# Substitutions in a minibinder against ribosomal protein bL9

The target is the bacterial large ribosomal subunit protein bL9.

Target sequence: MEVILQKDVKSLGKKGDIVDVAEGYARNYLIPRGLAVEATKGNLKQVSLENKAKRQRQERELKEAQAVAAKLDGQKLQIATKVGEAGKLFGSITNQDIADRLKRQYKVEIDKRKIELEEPIKSLGNYSVTLRIHPKVKAEVIVQVIEG

Starting binder: SFEPKNANDLWILLRRITEEEYRRVHGGGARIPDAEKNSILSEVMEKVQEEDLSPEEAIRYLLAVQRARQ

The two are predicted to dock like this:
């Protein structure tokens, strides 16, 4: 009988695979343990609908990320701050500061952990900072740290 | 040859061995009740998946389980 795997089963297949198995194996082991469901017309249709919905959501998320990247890529993000001697900042500019400025200036919300900054910025200058907007989409902004 | 290629082939092999062992103990016309057979096979297959048993190890475990229930 054909079954749809609900979990990975060693030496049989991966989650979502349709496999042909002995009826006793399916009915007495795989199905009772939630490892598979019968590949009925209704179950096959349900899996197809779920896969289609997943693909459509992923496509929309990618398109939205690409639009955000197009808005930000190559743009300047000015941050004015107080400086001490020799252009050194009294504090530092962190990923959170960059995230807050992006929200205020461009109305873009981004998780600070998706802002690639090796270490906090401690001096005036221009810094190229990569934003990981989506696993497949990146943008680079120029963070301009100036005396305010 | 007799070597199962996957978990489904292993189930089929183990089922046959379960039936043969039952007949050996209870006589050539004896048939193991389906509930008992399926309980034994399910226990063995769970062990195979948990401990990554070889076919040979699975057969030894099957025979031990079956004899303990007699």
């Amino acid at each position: 009988m054909e079954v749809i795997l609900q979990k990975d089963v060693k030496s049989l297949g991966k989650k979502g695979d349709i496999v042909d198995v002995a009826e006793g194996y399916a009915r007495n082991y795989l199905i009772p343990r939630g490892l598979a469901v019968e590949a009925t017309k209704g179950n096959l249709k349900q899996v197809s609908l779920e896969n289609k919905a997943k693909r459509q959501r992923q496509e929309r998320e990618l398109k939205e990320a690409q639009a955000v990247a197009a808005k930000l890529d190559g743009q300047k993000l000015q941050i004015a701050t107080k400086v001490g001697e020799a252009g050194k900042l009294f504090g530092s500019i962190t990923n959170q500061d960059i995230a807050d400025r992006l929200k205020r200036q461009y109305k873009v919300e981004i998780d600070k952990r998706k802002i690639e900054l090796e270490e906090p910025i401690k001096s005036l200058g221009n810094y190229s900072v990569t934003l990981r907007i989506h696993p497949k989409v990146k943008a680079e902004v120029i963070v301009q740290v100036i005396e305010g | 040859s007799f070597e199962p290629k996957n978990a489904n082939d292993l189930w089929i092999l183990l089922r046959r061995i379960t039936e043969e062992e039952y007949r050996r103990v209870h006589g050539g016309g004896a048939r193991i009740p389906d509930a008992e057979k399926n309980s034994i096979l399910s226990e063995v297959m769970e062990k195979v998946q948990e401990e990554d048993l070889s076919p040979e190890e699975a057969i030894r475990y099957l025979l031990a389980v079956q004899r303990a229930r007699q």

All structures and outcomes here are computational predictions, and none comes from an assay.

## R15D and S42N

It would seem that R15D and S42N leave predicted affinity higher. In the binder's helix 2, S42 hydrogen-bonds to the backbone of target N28. The longer N42 keeps that bond and also rests against target Y29 and R33. Position 15, in helix 1, has no lasting target contact before or after. The added packing is a plausible cause, although the charge reversal at 15 may contribute. This variant becomes the parent.

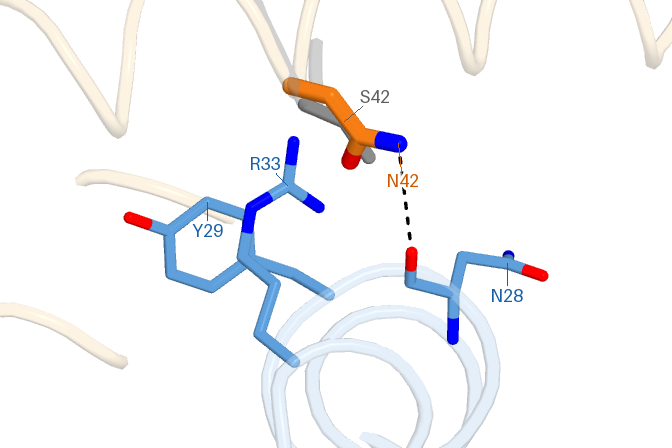
S42N beside target N28, Y29 and R33, with the old side chain gray, the new one orange and target residues blue. Only one of the repeated predictions is pictured each time, with dashes for its possible hydrogen bonds; only those that persist from model to model count as bonds in the text.

## A7L and N8S

With A7L and N8S, both in helix 1, the binder is expected to bind much less tightly. The backbone of A7 hydrogen-bonds to target S11, whereas L7 loses that link and leans on target Y25. S8 preserves what N8 does, touching target V21 and Y25 and bonding to the A22 backbone. Binder Q49 also loses its hydrogen bonds to target K10, suggesting a weakened hold on the loop containing K10 and S11. The parent stays.

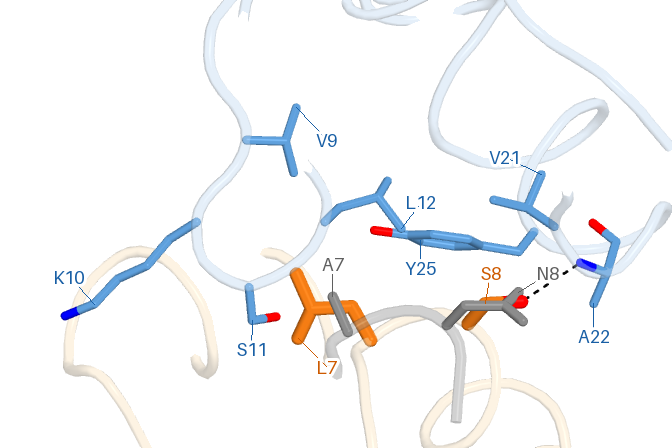
A7L and N8S near target K10, S11, V21, A22 and Y25.

## Q49T and D52Q

If Q49T and D52Q are applied, binding is predicted to go down. Q49, in helix 2, packs against target K10 and hydrogen-bonds with it, while the shorter T49 only grazes target Y29. In the following binder loop, neutral Q52 replaces the salt bridge from D52 to K10 with a hydrogen bond. Both substitutions loosen the grip on this lysine, and neither is kept.

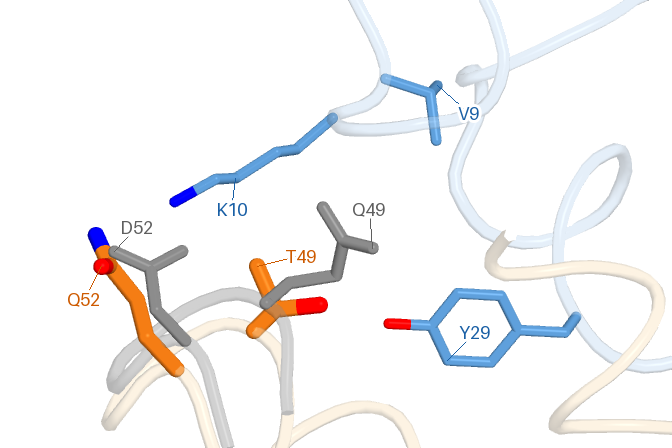
Q49T and D52Q with target V9, K10 and Y29.

## E46M and Q49F

With E46M and Q49F in helix 2, the binder is predicted to underperform the parent. M46 lies against target R33 but cannot form the salt bridge that E46 makes. F49 gives up the hydrogen bonds to target K10 and meets target Y29 instead. Nonpolar contact appears to be a poor exchange for these polar interactions, and the pair is dropped.

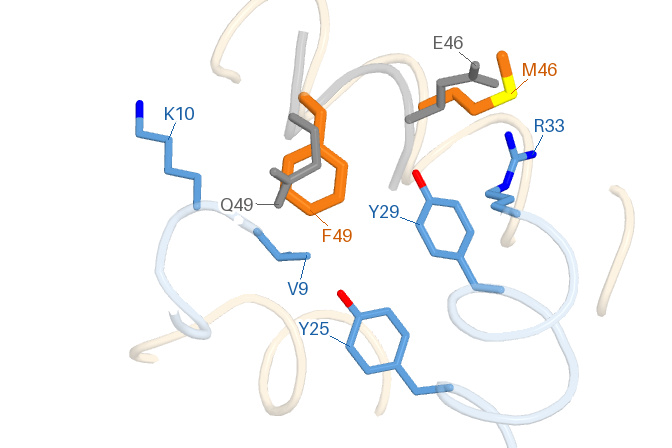
E46M and Q49F near target K10, Y29 and R33.

## F2P and Q66M

The F2P and Q66M variant is modelled as a better binder than the parent. Position 2 lies in the N-terminal loop and position 66 in helix 3, and neither engages the target steadily before or after. The contacts therefore do not explain the gain, which might reflect an effect on the binder's own fold. This variant becomes the parent, carrying R15D and S42N with it.

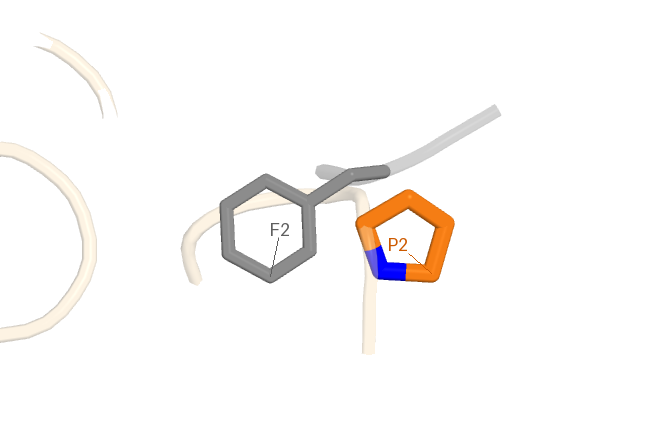
F2P, with no target residue close enough to be drawn.

## W11L and M45L

W11L with M45L counts as a large loss for predicted binding. In the parent, W11 of helix 1 covers target A22, G24 and Y25, and M45 of helix 2 sits against target Y25 and Y29. The variant cannot be placed reliably on the target, so its contacts are unknown. Leucine may lack the breadth of tryptophan, the reach of methionine, or both. The parent is retained.

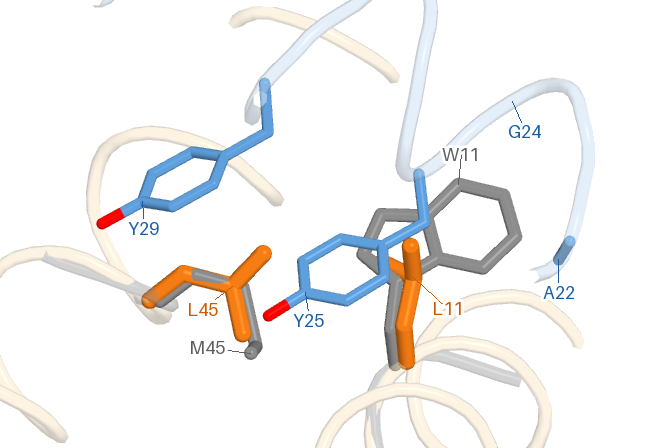
W11L and M45L laid onto the parent's pose, with target A22, G24, Y25 and Y29.

## N42E and E46K

It would seem that N42E and E46K leave predicted affinity lower. E42 forms a salt bridge with target R33 but loses the bond from N42 to the target N28 backbone, since a carboxylate has no hydrogen to donate. K46 replaces the original salt bridge with a positive charge close to R33. The relocated bridge apparently cannot offset these costs, and the variant is set aside.

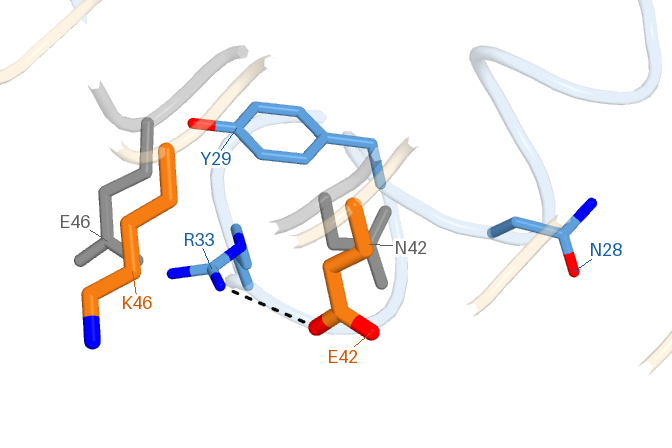
N42E and E46K with target N28, Y29 and R33.

## N42M and Q49V

With N42M and Q49V, the binder is expected to bind less tightly. M42 touches target N28 without bonding to its backbone, and no longer meets target Y29 or R33. V49 loses the bonds to target K10 and merely brushes Y29. Helix 2 probably benefits from amides here because they can pair with exposed target backbone. The parent is unchanged.

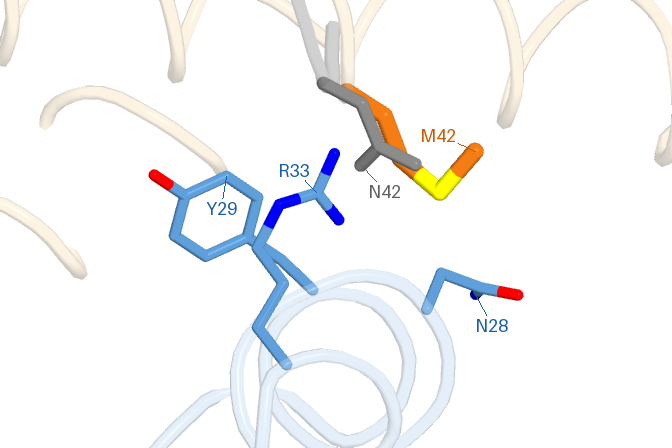
N42M beside target N28, Y29 and R33.

## N6Y and Q49E

If N6Y and Q49E are applied, binding is predicted to fall sharply. In the N-terminal loop, N6 hardly reaches target S11, whereas Y6 packs against it and forms a backbone-to-backbone hydrogen bond. E49 still bonds to target K10 through its own backbone and gains a bond to target Y29, but loses the one to the K10 backbone. That loss may matter, though the contacts do not explain so large a drop. Both substitutions are discarded.

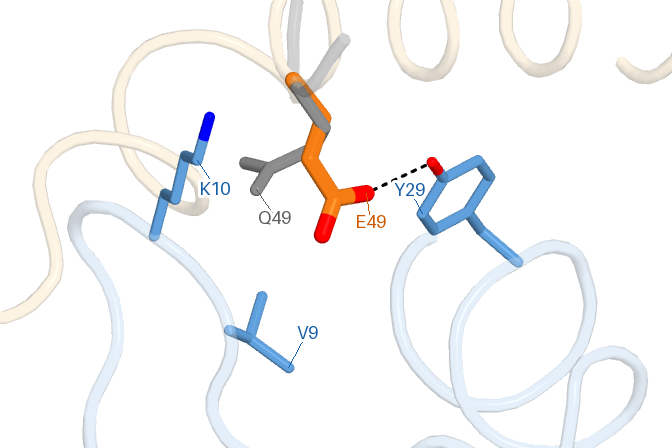
Q49E with target V9, K10 and Y29.

## A7W and N42V

With A7W and N42V in place, the binder is predicted to underperform the parent. W7 keeps the backbone bond to target S11 and adds packing against target V9 and K10. V42 contacts target N28 and Y29 but cannot bond to the N28 backbone. Binder N38 also loses its bond to N28, and binder Q49 its bond to the K10 backbone. The extra bulk seems not to repay the lost hydrogen bonds, and the parent stays.

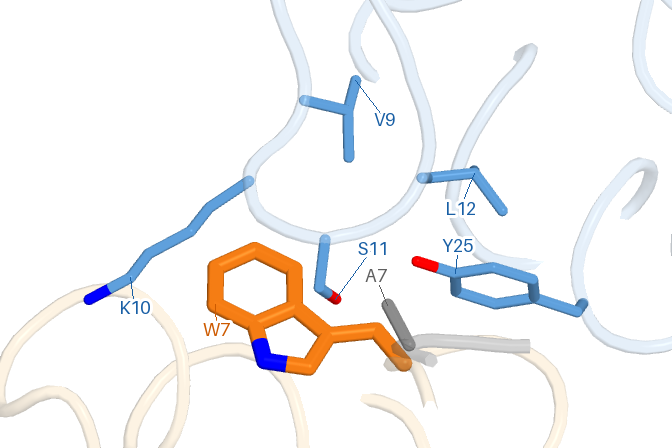
A7W among target V9, K10, S11, L12 and Y25.

## N6I and D52Q

The N6I and D52Q variant is modelled as a worse binder than the parent. I6 gains packing and a backbone bond with target S11, and binder K5 now reaches target L12 and D20. Q52, however, loses the salt bridge and scarcely meets target K10. Both variants containing D52Q fare worse, which suggests that the negative charge matters, although neither isolates it. The pair is not kept.

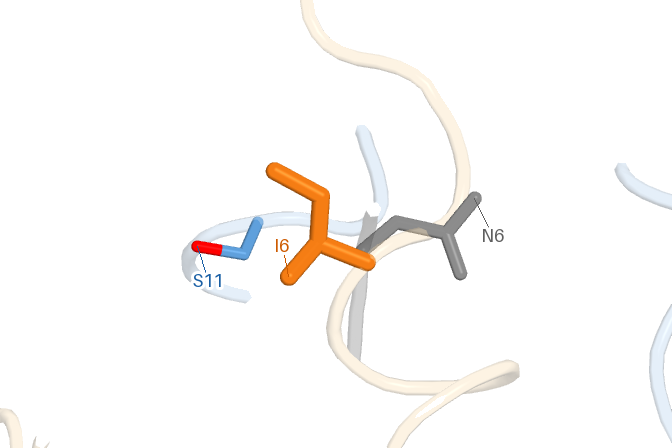
N6I beside target S11.

## A7I and N8L

A7I with N8L counts as a large loss for predicted binding. No dependable complex emerges for this variant. Leucine's side chain cannot reproduce the bond from N8 to the target A22 backbone, and the branched isoleucine may disturb the approach of helix 1 to target S11. Either could be responsible, and the parent stands.

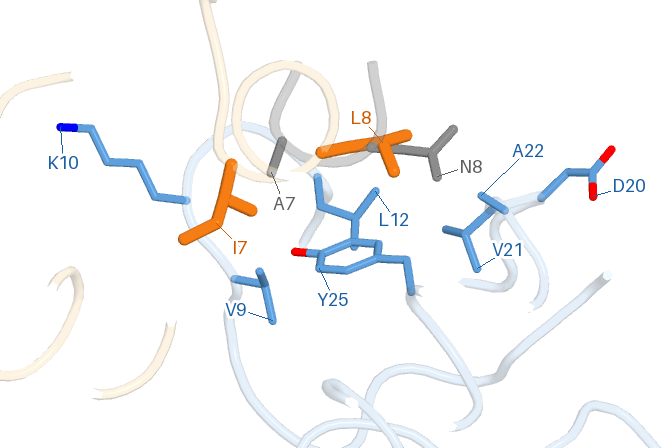
A7I and N8L near target K10, L12, V21, A22 and Y25.

## N6I and W11P

It would seem that N6I and W11P leave predicted affinity far lower. The binder's position on the target becomes uncertain. Proline removes the ring that covers target A22, G24 and Y25, and may also distort helix 1. Because the earlier variant with N6I still forms a defined complex, W11P is the likelier cause. Neither is carried forward.

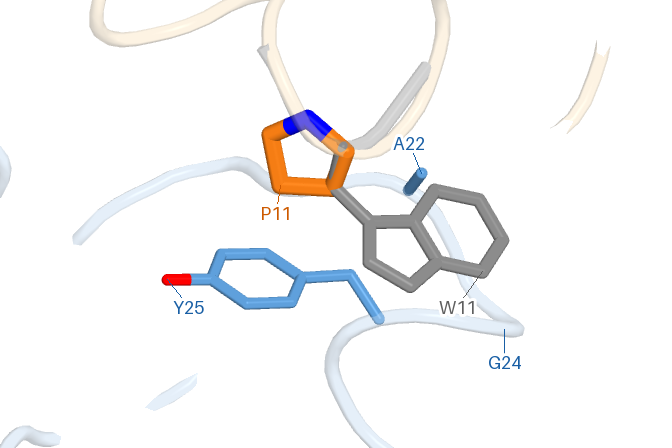
W11P laid onto the parent's pose, with target A22, G24 and Y25.

## A7L and N8G

With A7L and N8G, the binder is expected to bind much less tightly. The earlier pairing of A7L with N8S, although also far worse, has a defined binding mode, and this variant has none. Glycine offers no side chain to meet target V21 and Y25 or bond to A22, and its flexibility may loosen helix 1. The parent is retained.

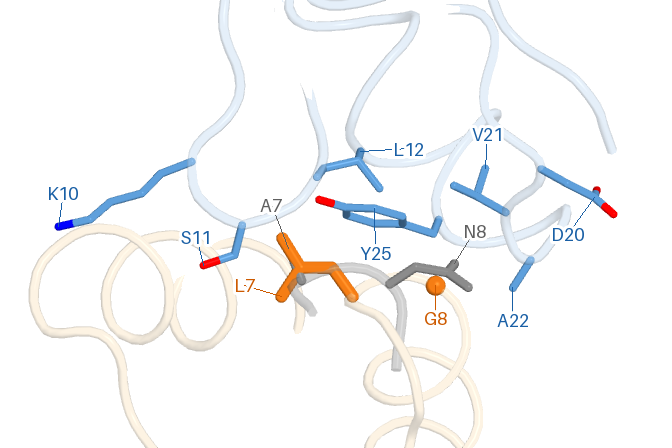
A7L and N8G near target S11, V21, A22 and Y25.

## A7G and W11I

If A7G and W11I are applied, binding is predicted to drop steeply. Again, the modelling yields no trustworthy arrangement. Isoleucine, like leucine and proline, lacks a flat ring to lay over target G24 and Y25. Glycine at 7 could still bond to target S11 through its backbone, but favors a helix less than alanine does. The variant is dropped.

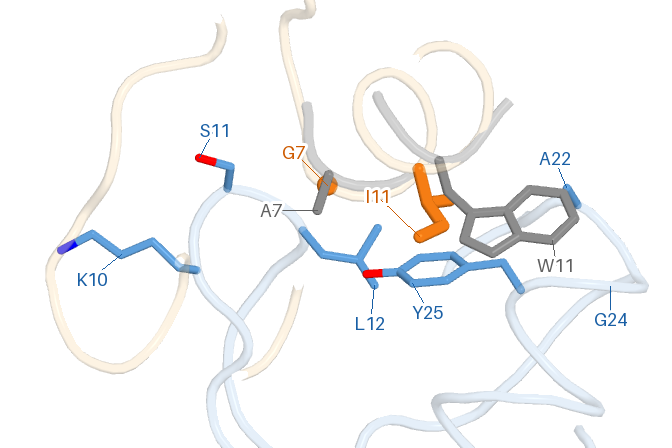
A7G and W11I near target S11, A22, G24 and Y25.

## W11Y and M45F

With W11Y and M45F in place, the binder is predicted to underperform the parent. Y11 retains contact with target G24 and Y25 but misses A22, while F45 meets target Y25 and Y29 as methionine does. Binder N42 loses contact with Y29, and binder Q49 loses its bond to the target K10 backbone. Aromatic rings seem to preserve the binding mode, though with a poorer fit. The parent stays.

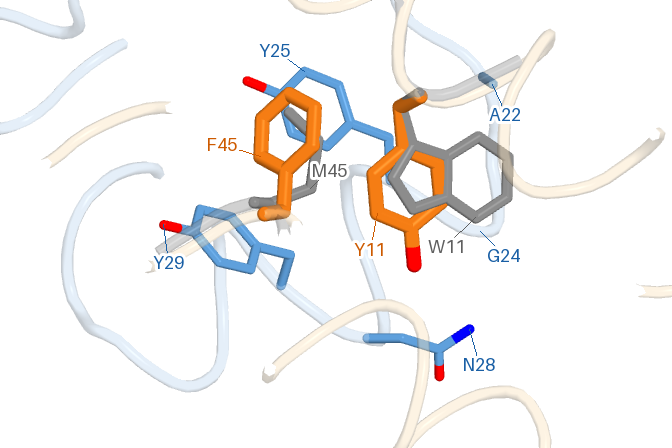
W11Y and M45F with target A22, G24, Y25, N28 and Y29.

## The final design

The best design carries F2P, R15D, S42N and Q66M. It is predicted to bind far better than the starting binder, with a confidently modelled interface.

Final binder: SPEPKNANDLWILLDRITEEEYRRVHGGGARIPDAEKNSILNEVMEKVQEEDLSPEEAIRYLLAVMRARQ

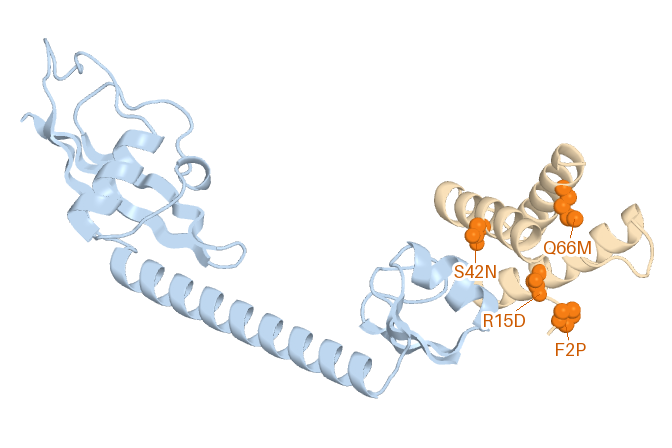
The final complex, with the target pale blue, the binder pale orange and side chains that differ from the start as orange spheres.

## What bL9 wants from a binder

The predictions favor nonpolar packing around target A22, G24, Y25 and Y29, flanked by polar contacts. Because the substitutions come in pairs, preferences at single positions remain inferences.

In helix 1, they favor a small alanine at 7, whose backbone bonds to target S11, and asparagine at 8, which bonds to the target A22 backbone. Position 11 appears to need a broad aromatic ring, preferably tryptophan. In helix 2, methionine at 45 suits the target's tyrosines, and the amides of N42 and Q49 suit the backbone of target N28 and K10. Acidic E46 and D52 complement target R33 and K10, respectively. Binder I12 and N38 also contact target A22 and N28, but alternatives are untested.

The predictions disfavor nonaromatic residues at 11, bulky residues or glycine at 7, and a positive charge at 46. They also disfavor trading hydrogen bonds and salt bridges for extra nonpolar contact.